Reading a nanobody interface on ribosomal protein L23

The surface this nanobody covers on 50S ribosomal protein L23 from Katanobacteria brings together the start of the chain, the end of a helix and a proline-containing loop from much later in the sequence.

Target sequence: MIQKPIISEKSMRLATEQVYMFEVSIDSNKKTIANDIESLYGVKPSAVRVQKRIGKSKRVLRAKKTRQTKTRKFAYVVVPKGKSIPGFDKVLEVDETENNES

Starting nanobody: EVQLVESGGGLVQAGGSLRLSCVASGIIISNHNLAWYRQPPGNERDWVATIIEDLTFYADSVKGRFTVSRDNAKNTLYLQMNSLEPEDTATYYCWDDNNRIWGQGTLVTVSS

Predicted structure:
């Protein structure tokens, strides 16, 4: 299941190369993600790659506690040339606050 | 039982406006990924608009004329259609991607 598009400088650059980054539910696979993209954007992907980010234990908070960060899953969706997923080329002007240009 | 029911379709003259509703029952759709599709007579179902949280997305053919929105209190998805053209004639369906269900559709006919 698609949870949200990932909008960042890196993902915007990927979008210019026909690759779109999304956060997806842990139980998603390439097939379900491809179906979701087609259903939600009307674009059939040519490829989908998934990446799982494993949660980490954090013990260093001096205050009082140990916490484990949540495991997350991401999808890189490739669309054919001549097609695009809307929202990656329009929304990006609002990220002036990220300010991580070197 | 989970259902989506579209309403608000009908016959309207070109240049007119119409608002479609899609009411969900058996589920809460406020956090769901939702879409509108349309199927012109004798053609395939075409994507029209999508709403994910507070982000909206539109097909080029309807951008600037159609607005998708939702009302969480009424558990309802809306499609406001303005400046209607004969090419907008179709059966309109709502889609809940979280549950992967279609509504039954509502017919919109735009006459010249």
């Amino acid at each position: 299941m698609i949870q949200k598009p990932i909008i960042s400088e890196k993902s915007m650059r990927l979008a210019t190369e026909q690759v779109y980054m999304f956060e997806v539910s842990i139980d998603s696979n390439k097939k379900t993600i491809a179906n979701d993209i087609e259903s939600l954007y009307g674009v059939k992907p040519s490829a989908v790659r998934v990446q799982k980010r494993i949660g980490k234990s954090k013990r260093v908070l001096r205050a009082k506690k140990t916490r484990q960060t949540k495991t997350r899953k991401f999808a890189y969706v490739v669309v054919p040339k001549g097609k695009s997923i809307p929202g990656f080329d329009k929304v990006l002007e609002v990220d002036e606050t990220e300010n991580n240009e070197s | 039982e989970v259902q989506l029911v579209e309403s608000g379709g009908g016959l309207v003259q070109a240049g007119g406006s119409l608002r479609l509703s899609c009411v969900a029952s058996g589920i809460i759709i406020s956090n769901h990924n939702l879409a509108w599709y349309r199927q012109p007579p004798g053609n395939e179902r075409d994507w029209v608009a999508t709403i994910i949280e507070d982000l909206t997305f539109y097909a080029d053919s309807v951008k600037g004329r159609f607005t998708v929105s939702r009302d969480n209190a009424k558990n309802t998805l809306y499609l406001q259609m303005n400046s209607l053209e004969p090419e907008d004639t179709a059966t309109y369906y709502c889609w809940d991607d979280n549950n992967r269900i279609w509504g039954q559709g509502t017919l919109v006919t735009v006459s010249s």

Both chains are numbered sequentially, with no antibody numbering scheme. All structures and binding outcomes here are computational estimates, and none has been measured.

On the target, the patch comprises M1 through I7, the helical stretch from N35 to Y41, and loop residues G42, P86 and G87. The starting nanobody meets it with its framework and all three complementarity-determining regions (CDRs). Each round tests a mutation on the best design so far, the incumbent.

What does A35N, in the binder's CDR1, do? Result: computed binding falls sharply, and the starting design stays. The alanine only grazes target S39, and with asparagine the complex cannot be placed reliably. A larger, polar group may not fit here, though there are no dependable new contacts to check that against.

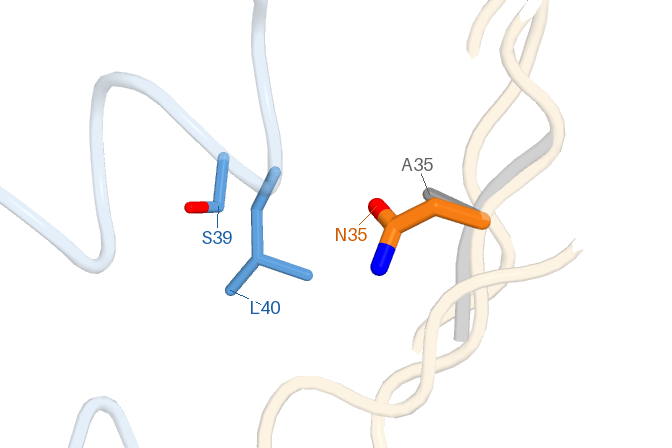
A35N is overlaid on the earlier pose near target S39 and L40, with the old side chain gray, the new one orange and target residues blue. These views use one predicted model apiece and draw its polar contacts as dashes; the text goes by what most predictions agree on, which may be fewer bonds.

How does E53R, a charge reversal in CDR2, fare? Result: it is a far better predicted binder and becomes the incumbent. The glutamate merely brushes target Q3, whereas arginine lies against target K4, and binder F57 picks up target P5. Arginine and lysine are both positive, so attraction between them is no explanation. Packing along their long side chains may outweigh the repulsion.

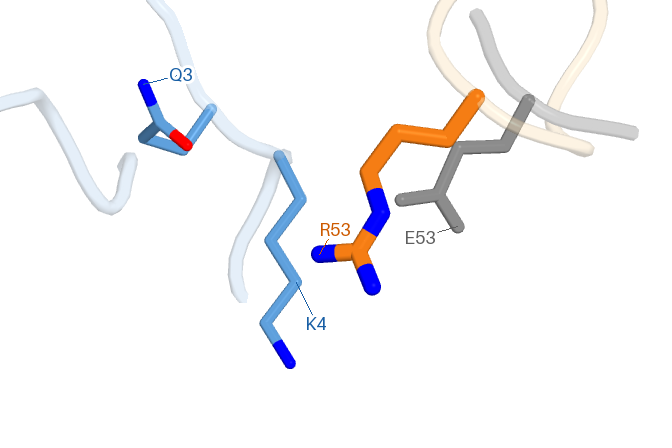
E53R is shown with target Q3 and K4.

What follows from F57V, also in CDR2? Result: it is predicted to improve binding and is carried forward. Phenylalanine rests on target P5, Y41, P86 and G87, while valine keeps only Y41 and P86. Lost contacts do not explain a gain, but a compact side chain may let the surrounding surfaces settle together more comfortably.

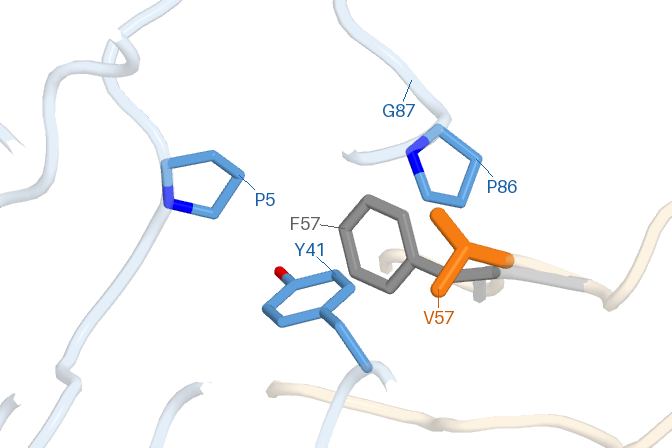
F57V is shown with target P5, Y41, P86 and G87.

Where does L34W, in CDR1, leave the design? Result: it ranks worse and is dropped. Leucine and tryptophan alike make only marginal contact with target L40, so the contacts do not account for the loss. The large ring may disturb the nanobody's own packing.

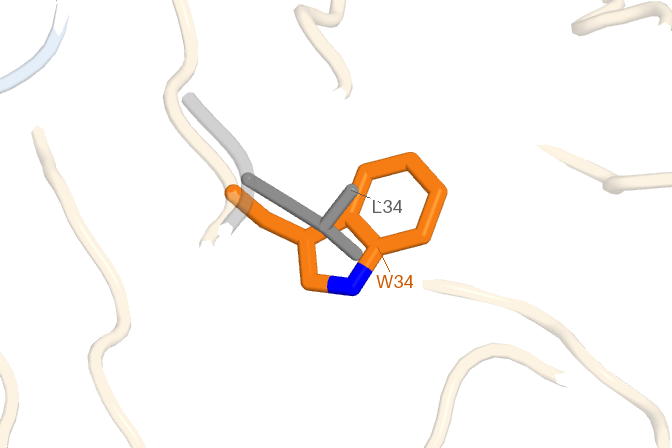
L34W is shown with no target residue close enough to draw.

What about L55F, in CDR2? Result: computed binding goes up, and F55 joins R53 and V57 in the incumbent. Both side chains sit against target P5, but an aromatic face is a good general partner for a proline ring, which may explain the gain. Binder R53 also recovers its packing on target K4, which had lapsed in the previous incumbent.

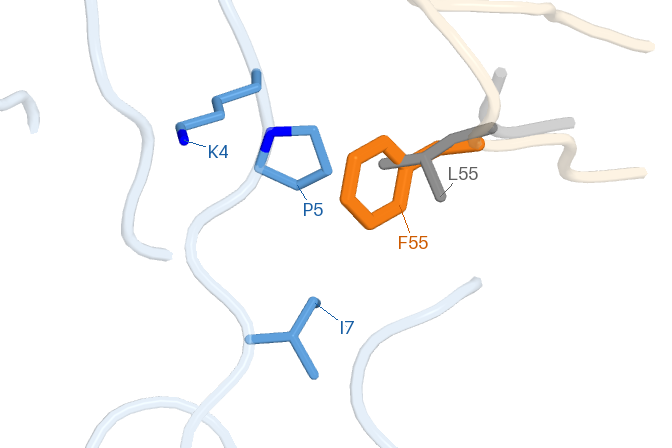
L55F is shown with target K4, P5 and I7.

What happens with N33Y, in CDR1? Result: it is predicted to be severely damaging and is discarded. Asparagine hydrogen-bonds to the backbone of target I2 while leaning on target L40. Tyrosine yields no trustworthy model of the complex. Its polar group sits at the far end of a bulky ring, probably out of position to replace the short amide.

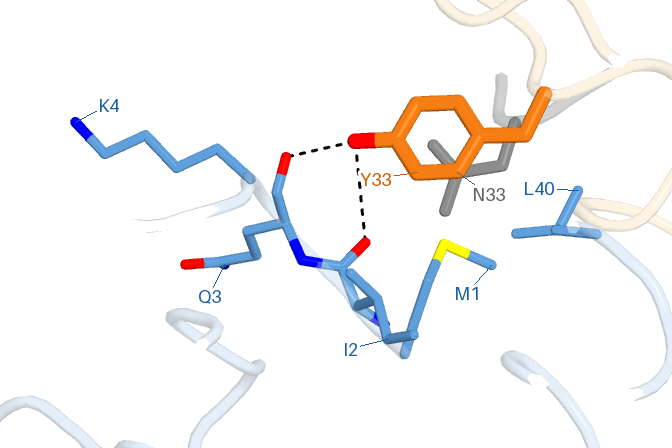
N33Y is shown with target M1, I2, Q3, K4 and L40.

How does D97Q, in CDR3, compare? Result: it is a poorer predicted binder, so D97 stays. The aspartate presses against target D36 and L40, despite sharing a negative charge with D36. Glutamine keeps that packing, removes the like charge and adds hydrogen bonds to target S39 and the D36 backbone. Elsewhere, however, binder I52 loses the contact it has by now formed with target Y41. The local gains may come at the cost of fit across the interface.

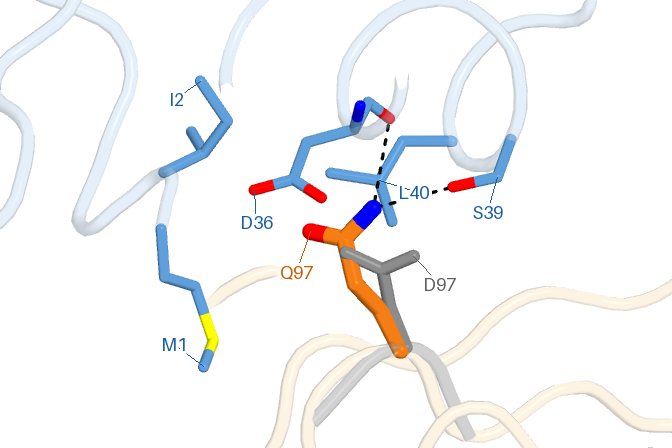
D97Q is shown with target M1, I2, D36, S39 and L40.

What does R53Q change in CDR2? Result: it is predicted to be tolerated, ranking about level, and the incumbent keeps R53. In the incumbent, arginine hydrogen-bonds to the backbone of target Q3 as well as touching K4. Glutamine retains the bond and gives up both the K4 packing and the repulsion. Positive charge therefore seems dispensable, and those two losses may offset each other.

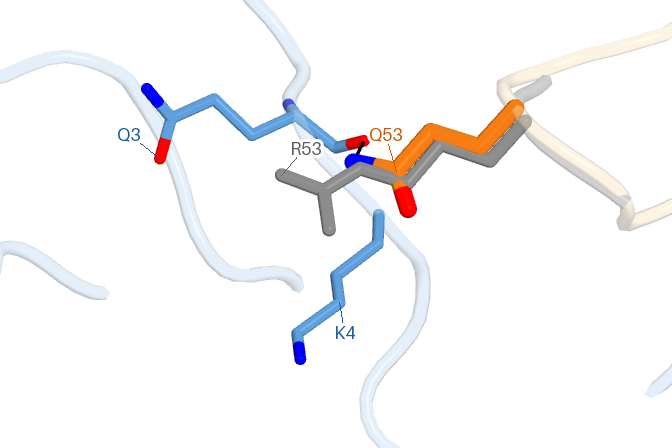
R53Q is shown with target Q3 and K4.

And Y58F, in CDR2? Result: computed binding is essentially unchanged, and Y58 is retained. Either ring only skims target P86, so the tyrosine hydroxyl appears to contribute little at this edge of the interface.

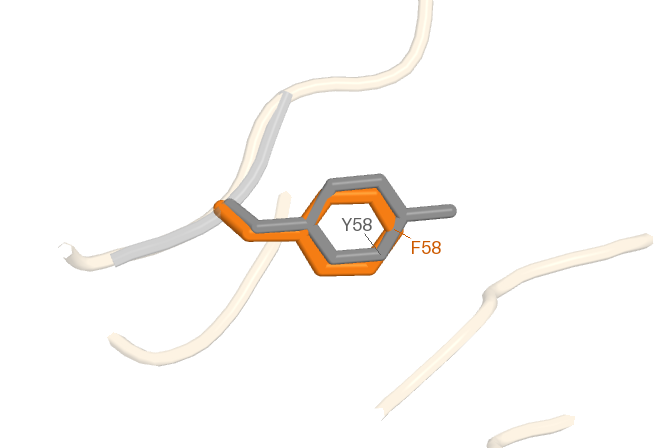
Y58F is shown with no target residue near enough to draw.

What comes of I52T, in the same loop? Result: it ranks far worse and is set aside. Isoleucine packs against target Y41, while the smaller, more polar threonine just brushes Q3. Binder F55 now reaches Y41, but binder R53 loses both its bond to the Q3 backbone and its contact with K4. This suggests that I52 supplies a hydrophobic contact and also helps position the loop.

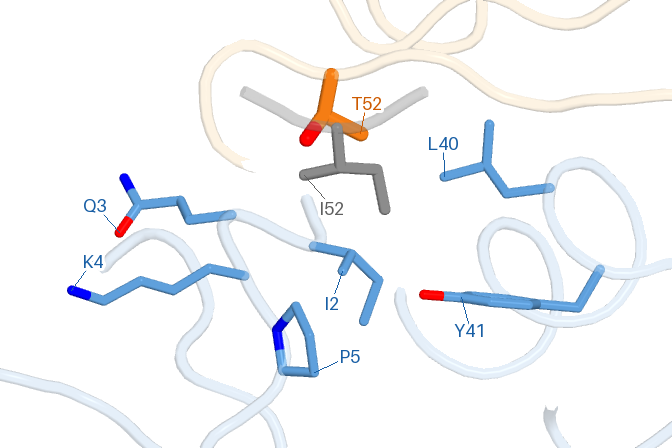
I52T is shown with target I2, Q3, K4, P5, L40 and Y41.

How does R53D play out in CDR2? Result: it is predicted to impair binding, and R53 remains. An acid near target K4 might promise a salt bridge, yet aspartate makes no stable contact, giving up arginine's hold on Q3 and K4. Glutamate also trails arginine here, while glutamine matches it. A plausible reading is that the site wants reach and a hydrogen-bond donor, and neither acidic side chain offers both.

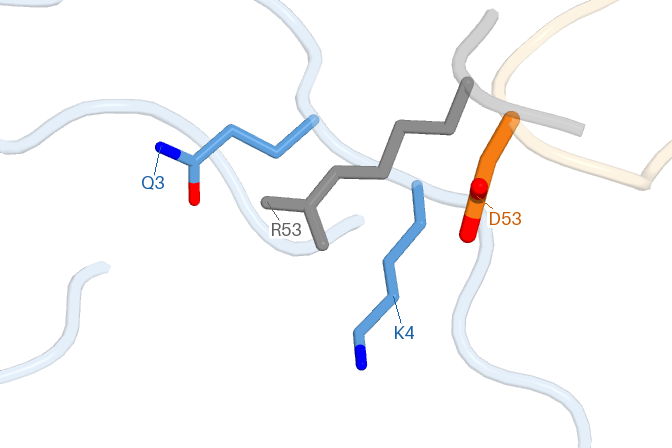
R53D is shown with target Q3 and K4.

What is the effect of V57L, in CDR2? Result: computed binding drops steeply, so V57 stays. Valine nestles against target Y41 and P86, whereas the leucine variant finds no reliable binding arrangement. Size alone cannot be the reason, since the larger phenylalanine is accommodated in earlier designs. Shape may matter, as valine branches next to the backbone and leucine farther out.

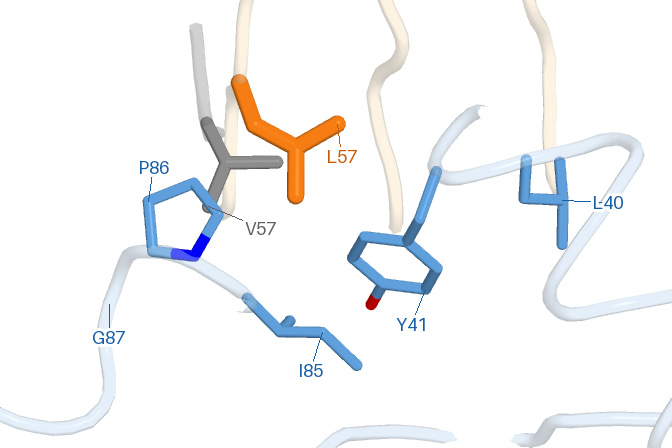
V57L is shown with target L40, Y41, I85, P86 and G87.

Where does D97E, in CDR3, land? Result: it ranks below the incumbent and is not kept. Glutamate preserves aspartate's packing on target D36 and L40, remains close to the like charge of D36, and additionally reaches target M1. The contacts show no obvious cause for the decline. Since glutamine also ranks worse, the extra length they share is a reasonable suspect.

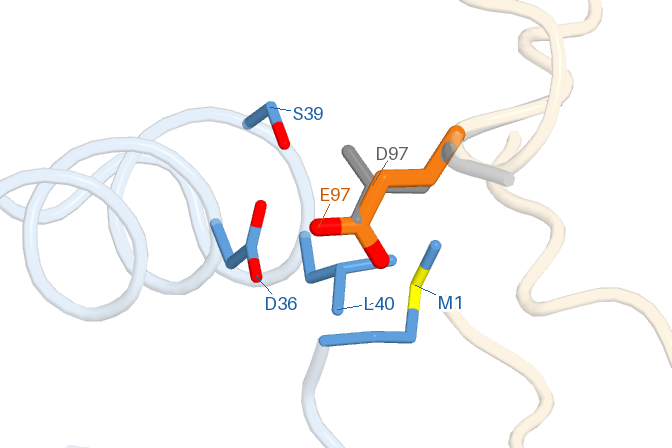
D97E is shown with target M1, D36, S39 and L40.

What does N33G do in CDR1? Result: it is a much poorer predicted binder, and N33 stays. Without the asparagine side chain, the hydrogen bond to the target I2 backbone disappears and the packing on L40 dwindles to a graze. With tyrosine also faring badly, the position appears to need a small polar group at the proper reach.

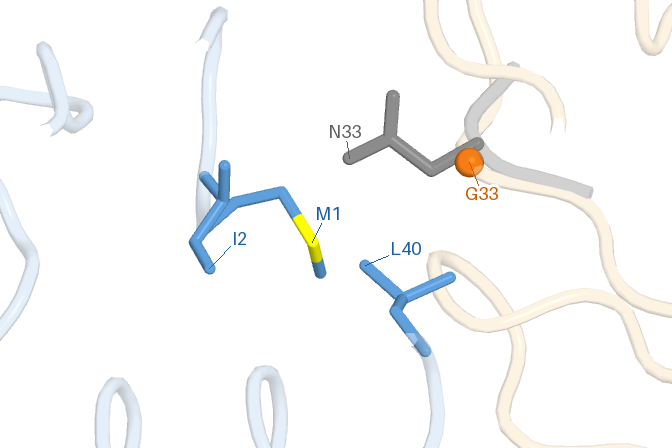
N33G is shown with target M1, I2 and L40.

How does D97I fare in CDR3? Result: it is predicted to be heavily damaging and is rejected. In place of aspartate's contacts with target D36 and L40, there is no dependable docking to inspect. A hydrophobic residue might suit L40, but it is probably a poor neighbor for the charged D36, which forms a salt bridge with binder R100.

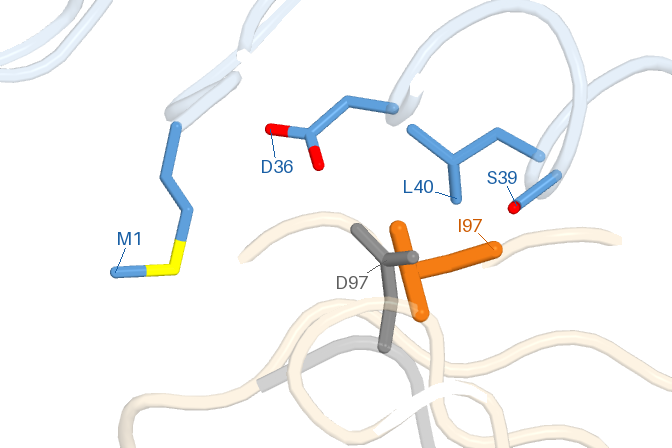
D97I is shown with target M1, D36, S39 and L40.

What about D97F, at the same position? Result: it ranks far worse, leaving the incumbent unchanged. Aspartate fits beside target D36 and L40, while the phenylalanine variant cannot be positioned with any certainty. Longer polar replacements lose ground and hydrophobic ones lose much more, suggesting that this spot favors a short, polar side chain.

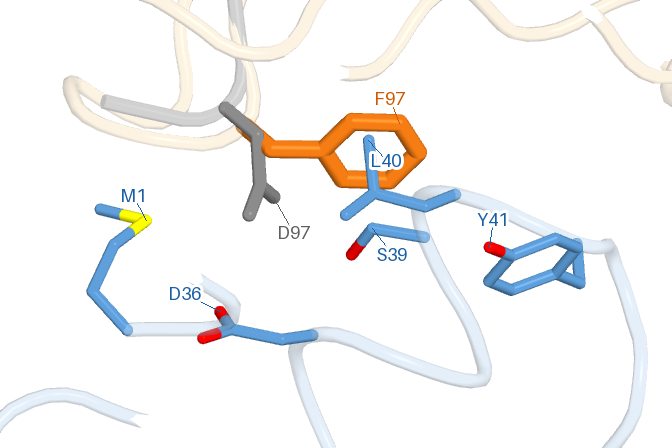
D97F is overlaid on the earlier pose near target M1, D36, S39, L40 and Y41.

The best design overall is E53R+L55F+F57V, with every change in CDR2. It is a far better predicted binder than the start, and its interface is modelled with confidence.

Final nanobody: EVQLVESGGGLVQAGGSLRLSCVASGIIISNHNLAWYRQPPGNERDWVATIIRDFTVYADSVKGRFTVSRDNAKNTLYLQMNSLEPEDTATYYCWDDNNRIWGQGTLVTVSS

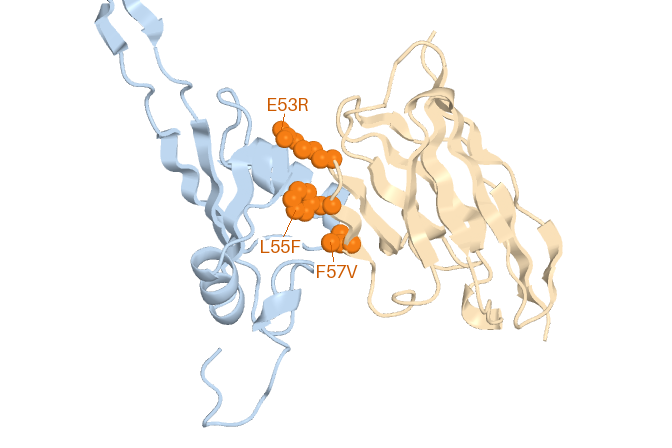
The whole final complex shows the target in pale blue, the binder in pale orange and the side chains that differ from the start as orange spheres.

What, then, does this target want? The modelled interface rests on hydrogen bonds to exposed target backbone: binder N33 to I2, R53 to Q3, Y37 to E38 and S39, and W47 and T50 to L40. Binder W47 also spreads over target L40, Y41, G42 and P86, while in CDR3, W95 covers target S39, N98 touches M1 and R100 pairs with D36. Of these binder positions only 33 and 53 are varied here, so the importance of the rest is inferred from structure.

The predictions favor asparagine at binder position 33 and a long hydrogen-bond donor, arginine or glutamine, at 53. Over target P5, Y41 and P86 they favor closely matched hydrophobic shapes: isoleucine at 52, phenylalanine at 55 and valine at 57. They favor the short aspartate at 97 despite its like-charged neighbor, and accept either tyrosine or phenylalanine at 58. They weigh against tryptophan at 34, asparagine at 35, tyrosine or glycine at 33, threonine at 52, acids at 53, leucine at 57, and longer or hydrophobic side chains at 97.